Side-chain edits to a minibinder for V-type ATP synthase subunit F

This site on V-type ATP synthase subunit F from Thermofilaceae asks a binder to cover hydrophobic side chains spread over strands and helices while accommodating the backbone groups and charges among them. The starting design is a 70-residue minibinder that meets it with three helices. All structures and outcomes here come from computation, and none has been measured.

Target sequence: MSVVAIGATETIDPLRLLGFEVIKVSEKPSQEEEEAIISKILESKVAMIEGEIYALISNRLSEVMAVMKEPPLLVVVPSSSKASTHRLEELYNKLSLAVGVRLKWVKRE

Starting binder sequence: QSLFEYLKVAIKPYGKKKTRKDSKKLAIAIYRAYIKYLEENADLDDPEERKEYEIDVKESRLQIILIKLQ

Computed backbone of the complex, before any changes:
């Protein structure tokens, strides 16, 4: 099992020097590319993912991870405020489920 | 100073990791390095960058909490 870094930008290339398996994809990945990175993420222990790529695959990834005993730990590097706001809402929902109470989330405009 | 330099320092103690606890520590260390990078490099005088910074830091801290609960 490996520690992987997935993204479309040159920012992740140096992470090979830190022991990451770097998986580069196009900025608009094909369905085949998306399936490949999902497989790589699910095989990993820790996956660092650029936020724009995460946004494309997050629903499918979450469906599979929900039935795993030890799903990979995801580190999502935000890439825009709009994408980050959506992830923040998702995170509050996940935390609410984990602790059994509804957590307040204040949407900003 | 680049995010790579912050990550290099943060993950050095976590070399070859084999357990779930080690993986959790690594993921947390990555998020903490990212927060430190943002705190030291974001242009907080720009209102749009300040807004992005606040969201990014909040998200990263929530992710750390979620990892600790797994």
């Amino acid at each position: 099992m490996s520690v992987v870094a997935i993204g479309a930008t040159e920012t992740i290339d140096p992470l090979r020097l830190l022991g990451f398996e770097v998986i580069k994809v196009s900025e608009k990945p094909s369905q085949e590319e998306e399936e490949a990175i999902i497989s790589k993420i699910l095989e990993s222990k820790v996956a660092m993912i650029e936020g724009e790529i995460y946004a494309l695959i997050s629903n499918r990834l979450s469906e599979v991870m929900a039935v795993m005993k030890e799903p990979p730990l995801l580190v999502v590097v935000p890439s825009s405020s709009k994408a980050s706001t959506h992830r923040l809402e998702e995170l509050y929902n996940k935390l609410s489920l984990a602790v059994g109470v509804r957590l307040k989330w204040v949407k900003r405009e | 100073q680049s995010l790579f330099e912050y990550l290099k320092v943060a993950i050095k103690p976590y070399g070859k990791k084999k357990t779930r606890k080690d993986s959790k520590k690594l993921a947390i260390a990555i998020y903490r390095a990212y927060i430190k990078y943002l705190e030291e490099n974001a242009d907080l005088d720009d209102p749009e960058e300040r807004k992005e910074y606040e969201i990014d830091v909040k998200e990263s801290r929530l992710q750390i909490i979620l990892i600790k609960l797994q």

Each trial edits the current lead, initially the starting design, and is compared with it. Residues belong to the binder unless identified as the target's.

Trial 1, K24G in helix 2, reduces predicted binding. The lysine rests against L73 on a target strand, which glycine hardly reaches. Lost packing may explain this, as may glycine's tendency to destabilize helices.

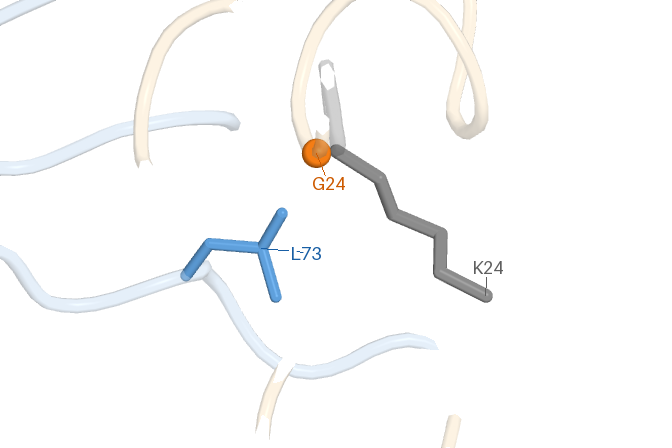
K24G beside target L73, with the old side chain in gray, the new residue in orange and the target in blue. Each close-up shows one of several predicted models, with close polar atoms joined by dashes; the text follows the consensus of the predictions, so the two can differ.

Trial 2, R20M in helix 2, gives a poorer predicted binder. Arginine hydrogen-bonds to the backbone of target P71 and lies against target L73. Methionine only grazes target K45, E70 and L73, suggesting that a long but uncharged side chain is insufficient here.

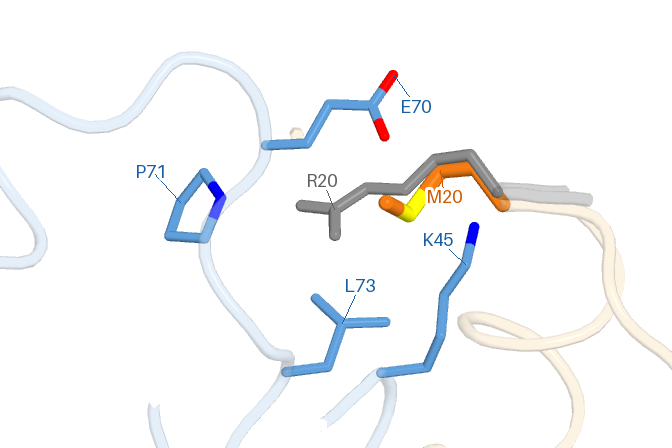
R20M with target K45, E70, P71 and L73.

In trial 3, A27M in helix 2 makes a far poorer predicted binder. Alanine sits against target L73, whereas the methionine variant cannot be placed reliably on the target. The larger side chain probably crowds a close fit, though there are no dependable new contacts to confirm this.

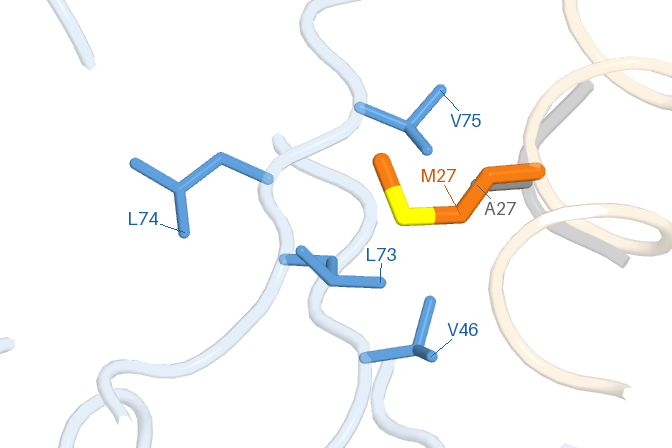
A27M among target V46, L73, L74 and V75.

Trial 4 makes the edit L7R in helix 1, and predicted binding is reduced. Leucine contacts target M48, while arginine merely brushes target L18. The binder shifts, with I30 gaining target M48 and F4 losing target L18. This hydrophobic patch seems ill suited to a charge.

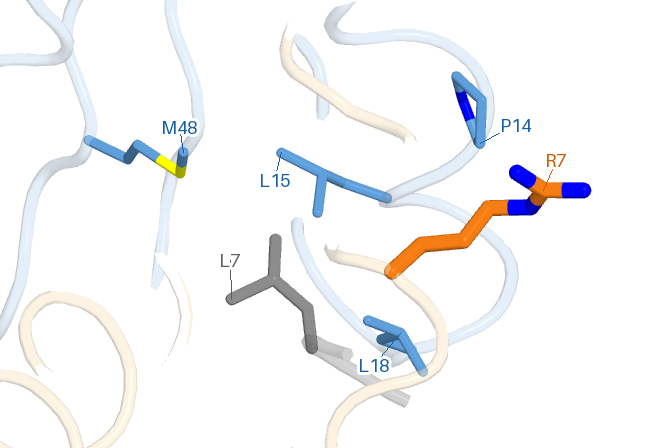
L7R with target P14, L15, L18 and M48.

Trial 5, I11M in helix 1, leaves predicted binding about the same. Methionine keeps isoleucine's contact with target L18 and adds target F20. Elsewhere I30 loses that ring and I55 gains target L88, so the gains and loss may offset each other. I11 stays.

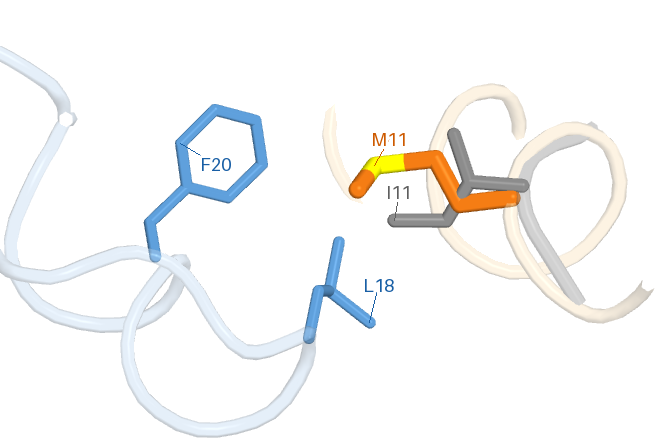
I11M beside target L18 and F20.

With L7M in trial 6, predicted binding is essentially unchanged. Methionine retains target M48 and also reaches target L15 and F20. Taken with L7R, this suggests that hydrophobic character matters more here than extra reach. The current lead keeps leucine.

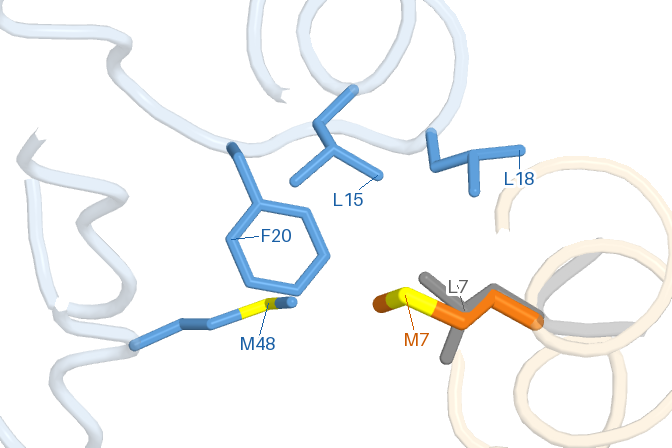
L7M among target L15, L18, F20 and M48.

Trial 7, K8Q in helix 1, yields a comparable predicted binder and is not kept. Both side chains lean on target L18, presumably through their methylene groups, so the positive charge appears dispensable.

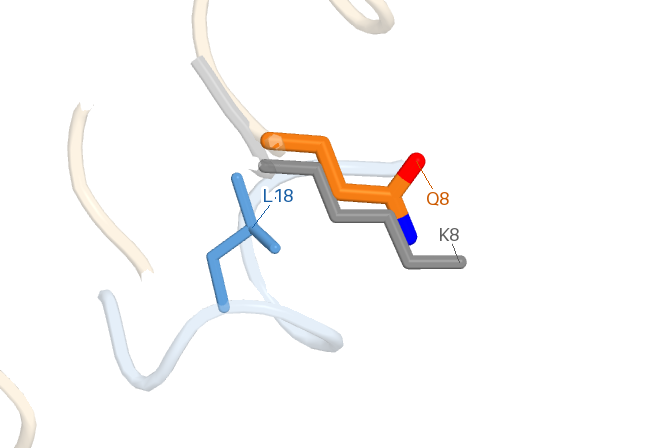
K8Q next to target L18.

In trial 8, I30V in helix 2 reduces predicted binding. Isoleucine touches target F20 and V75, while valine, one carbon smaller, touches target M48 and V75. It probably fills this hydrophobic space less well. The starting design is still the current lead.

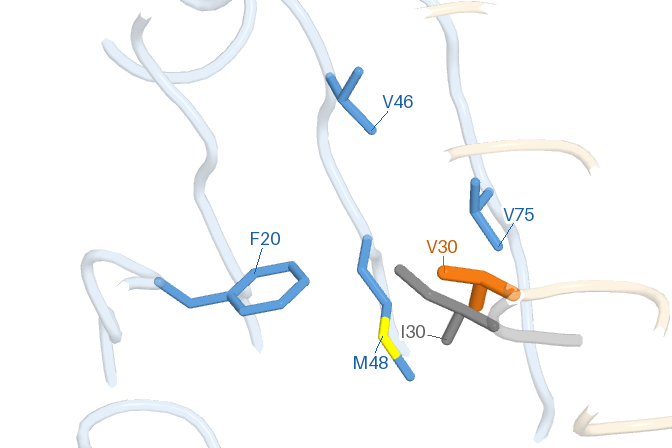
I30V among target F20, V46, M48 and V75.

Trial 9, K17P in the loop between helices 1 and 2, gives a better predicted binder. Lysine has no consistent partner on the target, but the proline ring settles against target V3. Proline also restricts the backbone, so a steadier loop may add to the benefit of this nonpolar contact. K17P is carried forward in the current lead.

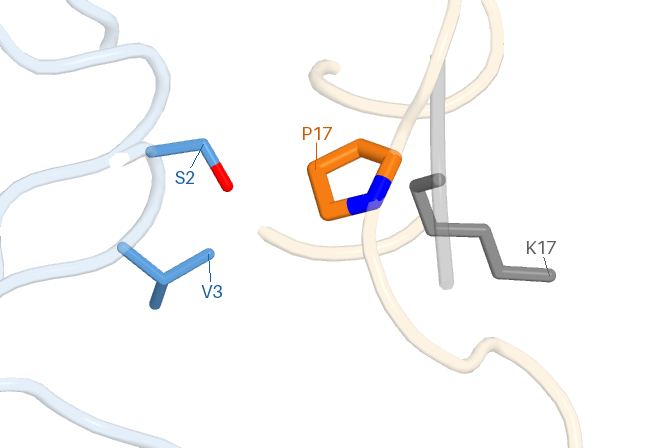
K17P beside target S2 and V3.

Trial 10, R20L, produces a poorer predicted binder. Leucine cannot make arginine's hydrogen bond to target P71 and scarcely meets target L73. Elsewhere F4, L26 and E59 gain target L17, V46 and L88, respectively, while I11 loses target F20. As with methionine, a nonpolar side chain seems a poor substitute at this position.

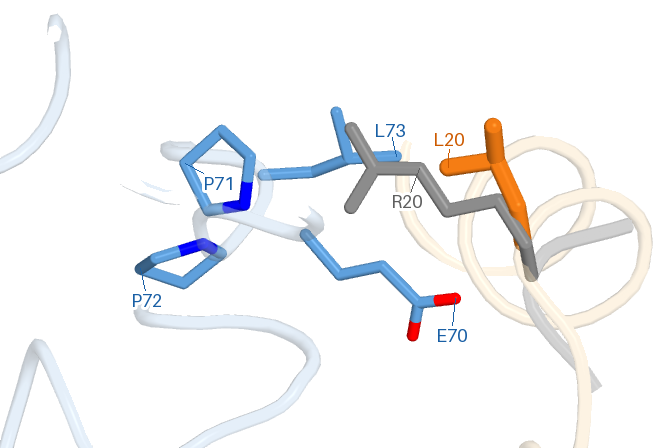
R20L with target E70, P71, P72 and L73.

Trial 11 introduces G15M at the end of helix 1, and predicted binding is improved. Glycine makes no lasting contact, whereas methionine spans target V3, G19 and F20. In addition, F4 gains target L17, L26 gains target V46, and the P17 backbone hydrogen-bonds to target K45. Covering more hydrophobic surface is a likely reason, perhaps helped by a firmer helix. G15M joins K17P in the current lead.

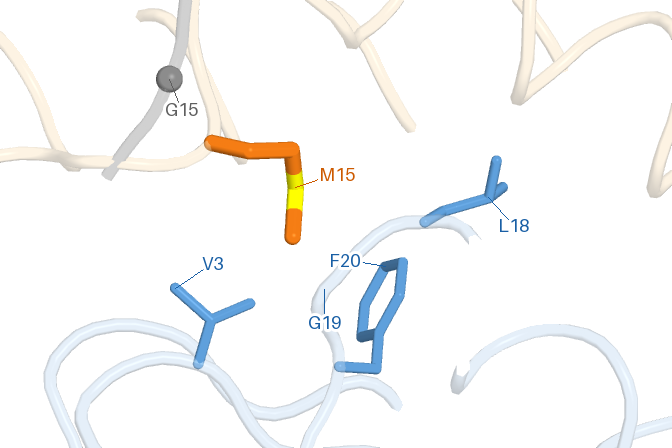
G15M with target V3, L18, G19 and F20.

In trial 12, L26F in helix 2 reduces predicted binding. Phenylalanine keeps leucine's contacts with target V3 and V46 and adds target F20, while Q70 gains target L73. However, M15 loses target V3 and F20, and L7 loses target M48. The bulky ring appears to displace its neighbours, and L26 stays.

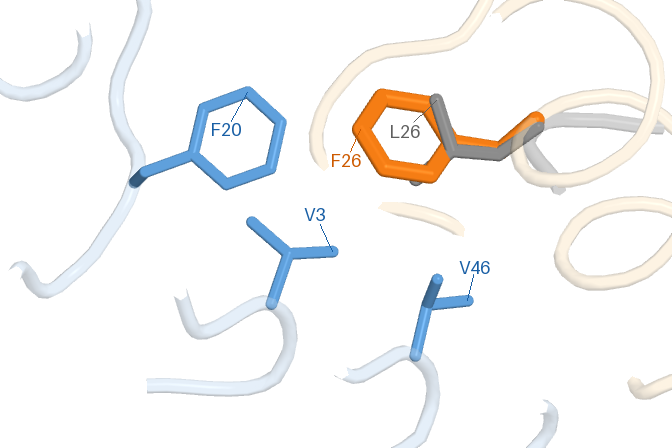
L26F among target V3, F20 and V46.

Trial 13, Y34E in helix 2, leaves predicted binding largely unchanged. Tyrosine lies over target V77 and P78, while glutamate only skims these and target V76. The contacts do not explain why losing this packing costs so little. The edit is not retained.

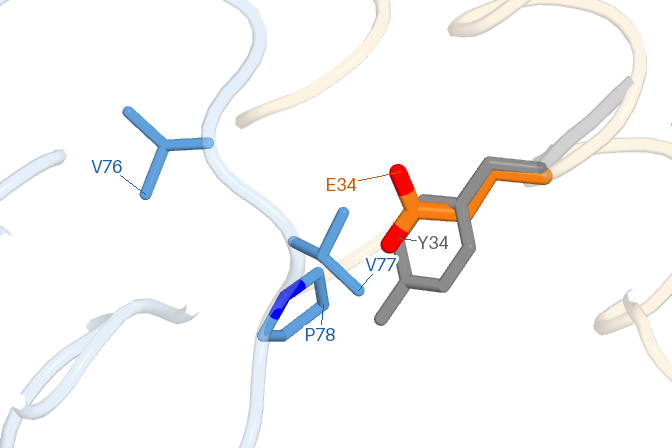
Y34E beside target V76, V77 and P78.

With D56T in helix 3, trial 14 gives a similar predicted binder. Aspartate and threonine both rest on target P78, suggesting that this loop contact needs no negative charge. The current lead keeps D56.

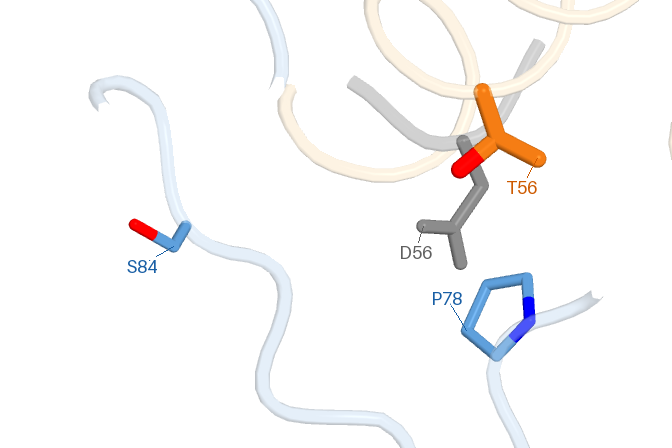
D56T with target P78 and S84.

Trial 15, K24R, makes little difference to predicted binding and is set aside. Arginine preserves lysine's contact with target L73, and I55 gains target L88. Either long side chain seems able to supply the packing and helix support that glycine lacks.

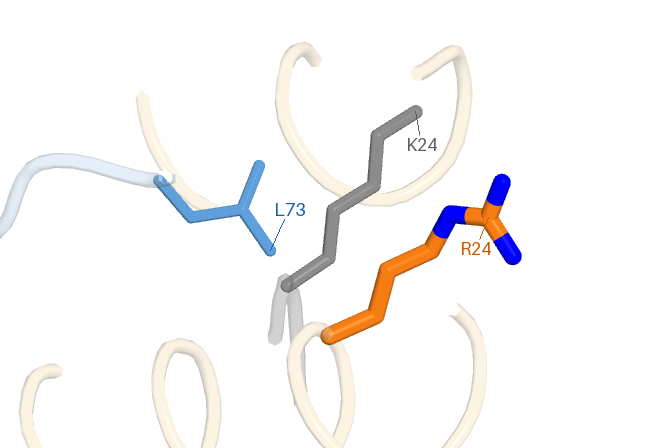
K24R next to target L73.

In trial 16, R20K leaves predicted binding about level. Lysine holds neither arginine's hydrogen bond to target P71 nor its contact with target L73. P17 also loses its bond to target K45 and I55 leaves target S84, while E52 gains target A83. These contacts do not account for the outcome. Since methionine and leucine fare worse, albeit in earlier leads, positive charge may matter more than the hydrogen bond. R20 stays.

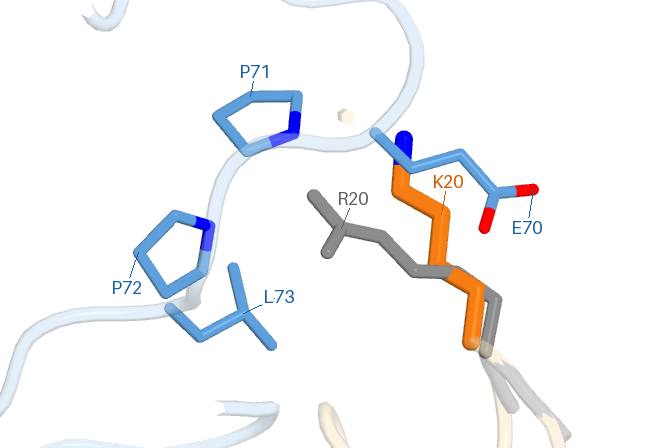
R20K with target E70, P71, P72 and L73.

Trial 17, I65A in helix 3, gives a comparable predicted binder and is not kept. In the current lead, isoleucine only brushes target L95, so alanine probably gives up little by making no regular contact. Elsewhere I55 gains target A83 and E52 loses its packing against target S81.

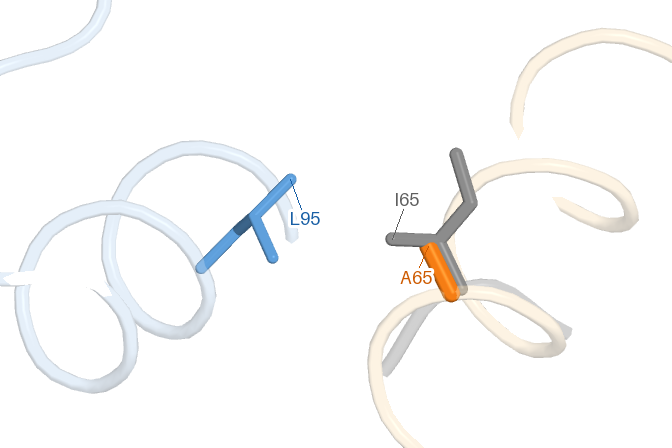
I65A near target L95.

Trial 18 makes the edit E59K in helix 3, and predicted binding is essentially unchanged. Glutamate lies against target R87 and L91, forming a salt bridge with the arginine. Lysine loses the bridge but touches both residues and adds target S84 and L88. Broader packing may compensate, or the bridge may contribute little. E59 stays.

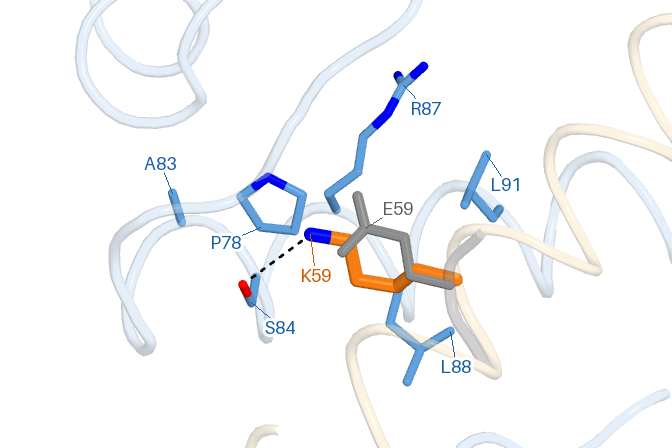
E59K with target P78, A83, S84, R87, L88 and L91.

The best design in the series carries G15M and K17P and is a far better predicted binder than the starting design, with a confidently modelled interface.

Final binder sequence: QSLFEYLKVAIKPYMKPKTRKDSKKLAIAIYRAYIKYLEENADLDDPEERKEYEIDVKESRLQIILIKLQ

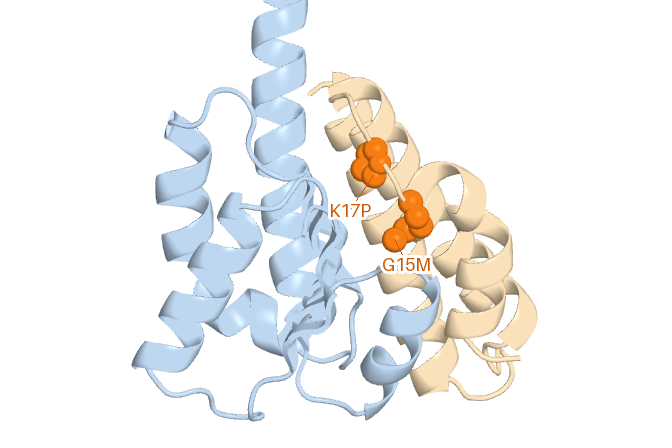
The final complex, with the target in pale blue, the binder in pale orange and the side chains from G15M and K17P as orange spheres.

For this target, the predictions favor closely fitted hydrophobic coverage around target V3, F20, V46, M48 and V75. On the binder, that means methionine at 15, proline at 17, leucine or methionine at 7, isoleucine or methionine at 11, leucine at 26 and isoleucine at 30. Near target L73, they favor a small residue at 27 and arginine or lysine at 20 and 24.

The modelled interface also includes F4 against target P14, L17 and L18, Y31 hydrogen-bonded to the backbone of target L74 and V76, and L62 and L66 along the target helix bearing L91, although no edit tests these positions. Binder positions 8, 34, 56, 59 and 65 each tolerate the one substitution tried. The predictions disfavor arginine at 7, nonpolar replacements at 20, glycine at 24, a bulky ring at 26, a shorter side chain at 30 and, most strongly, added bulk at 27.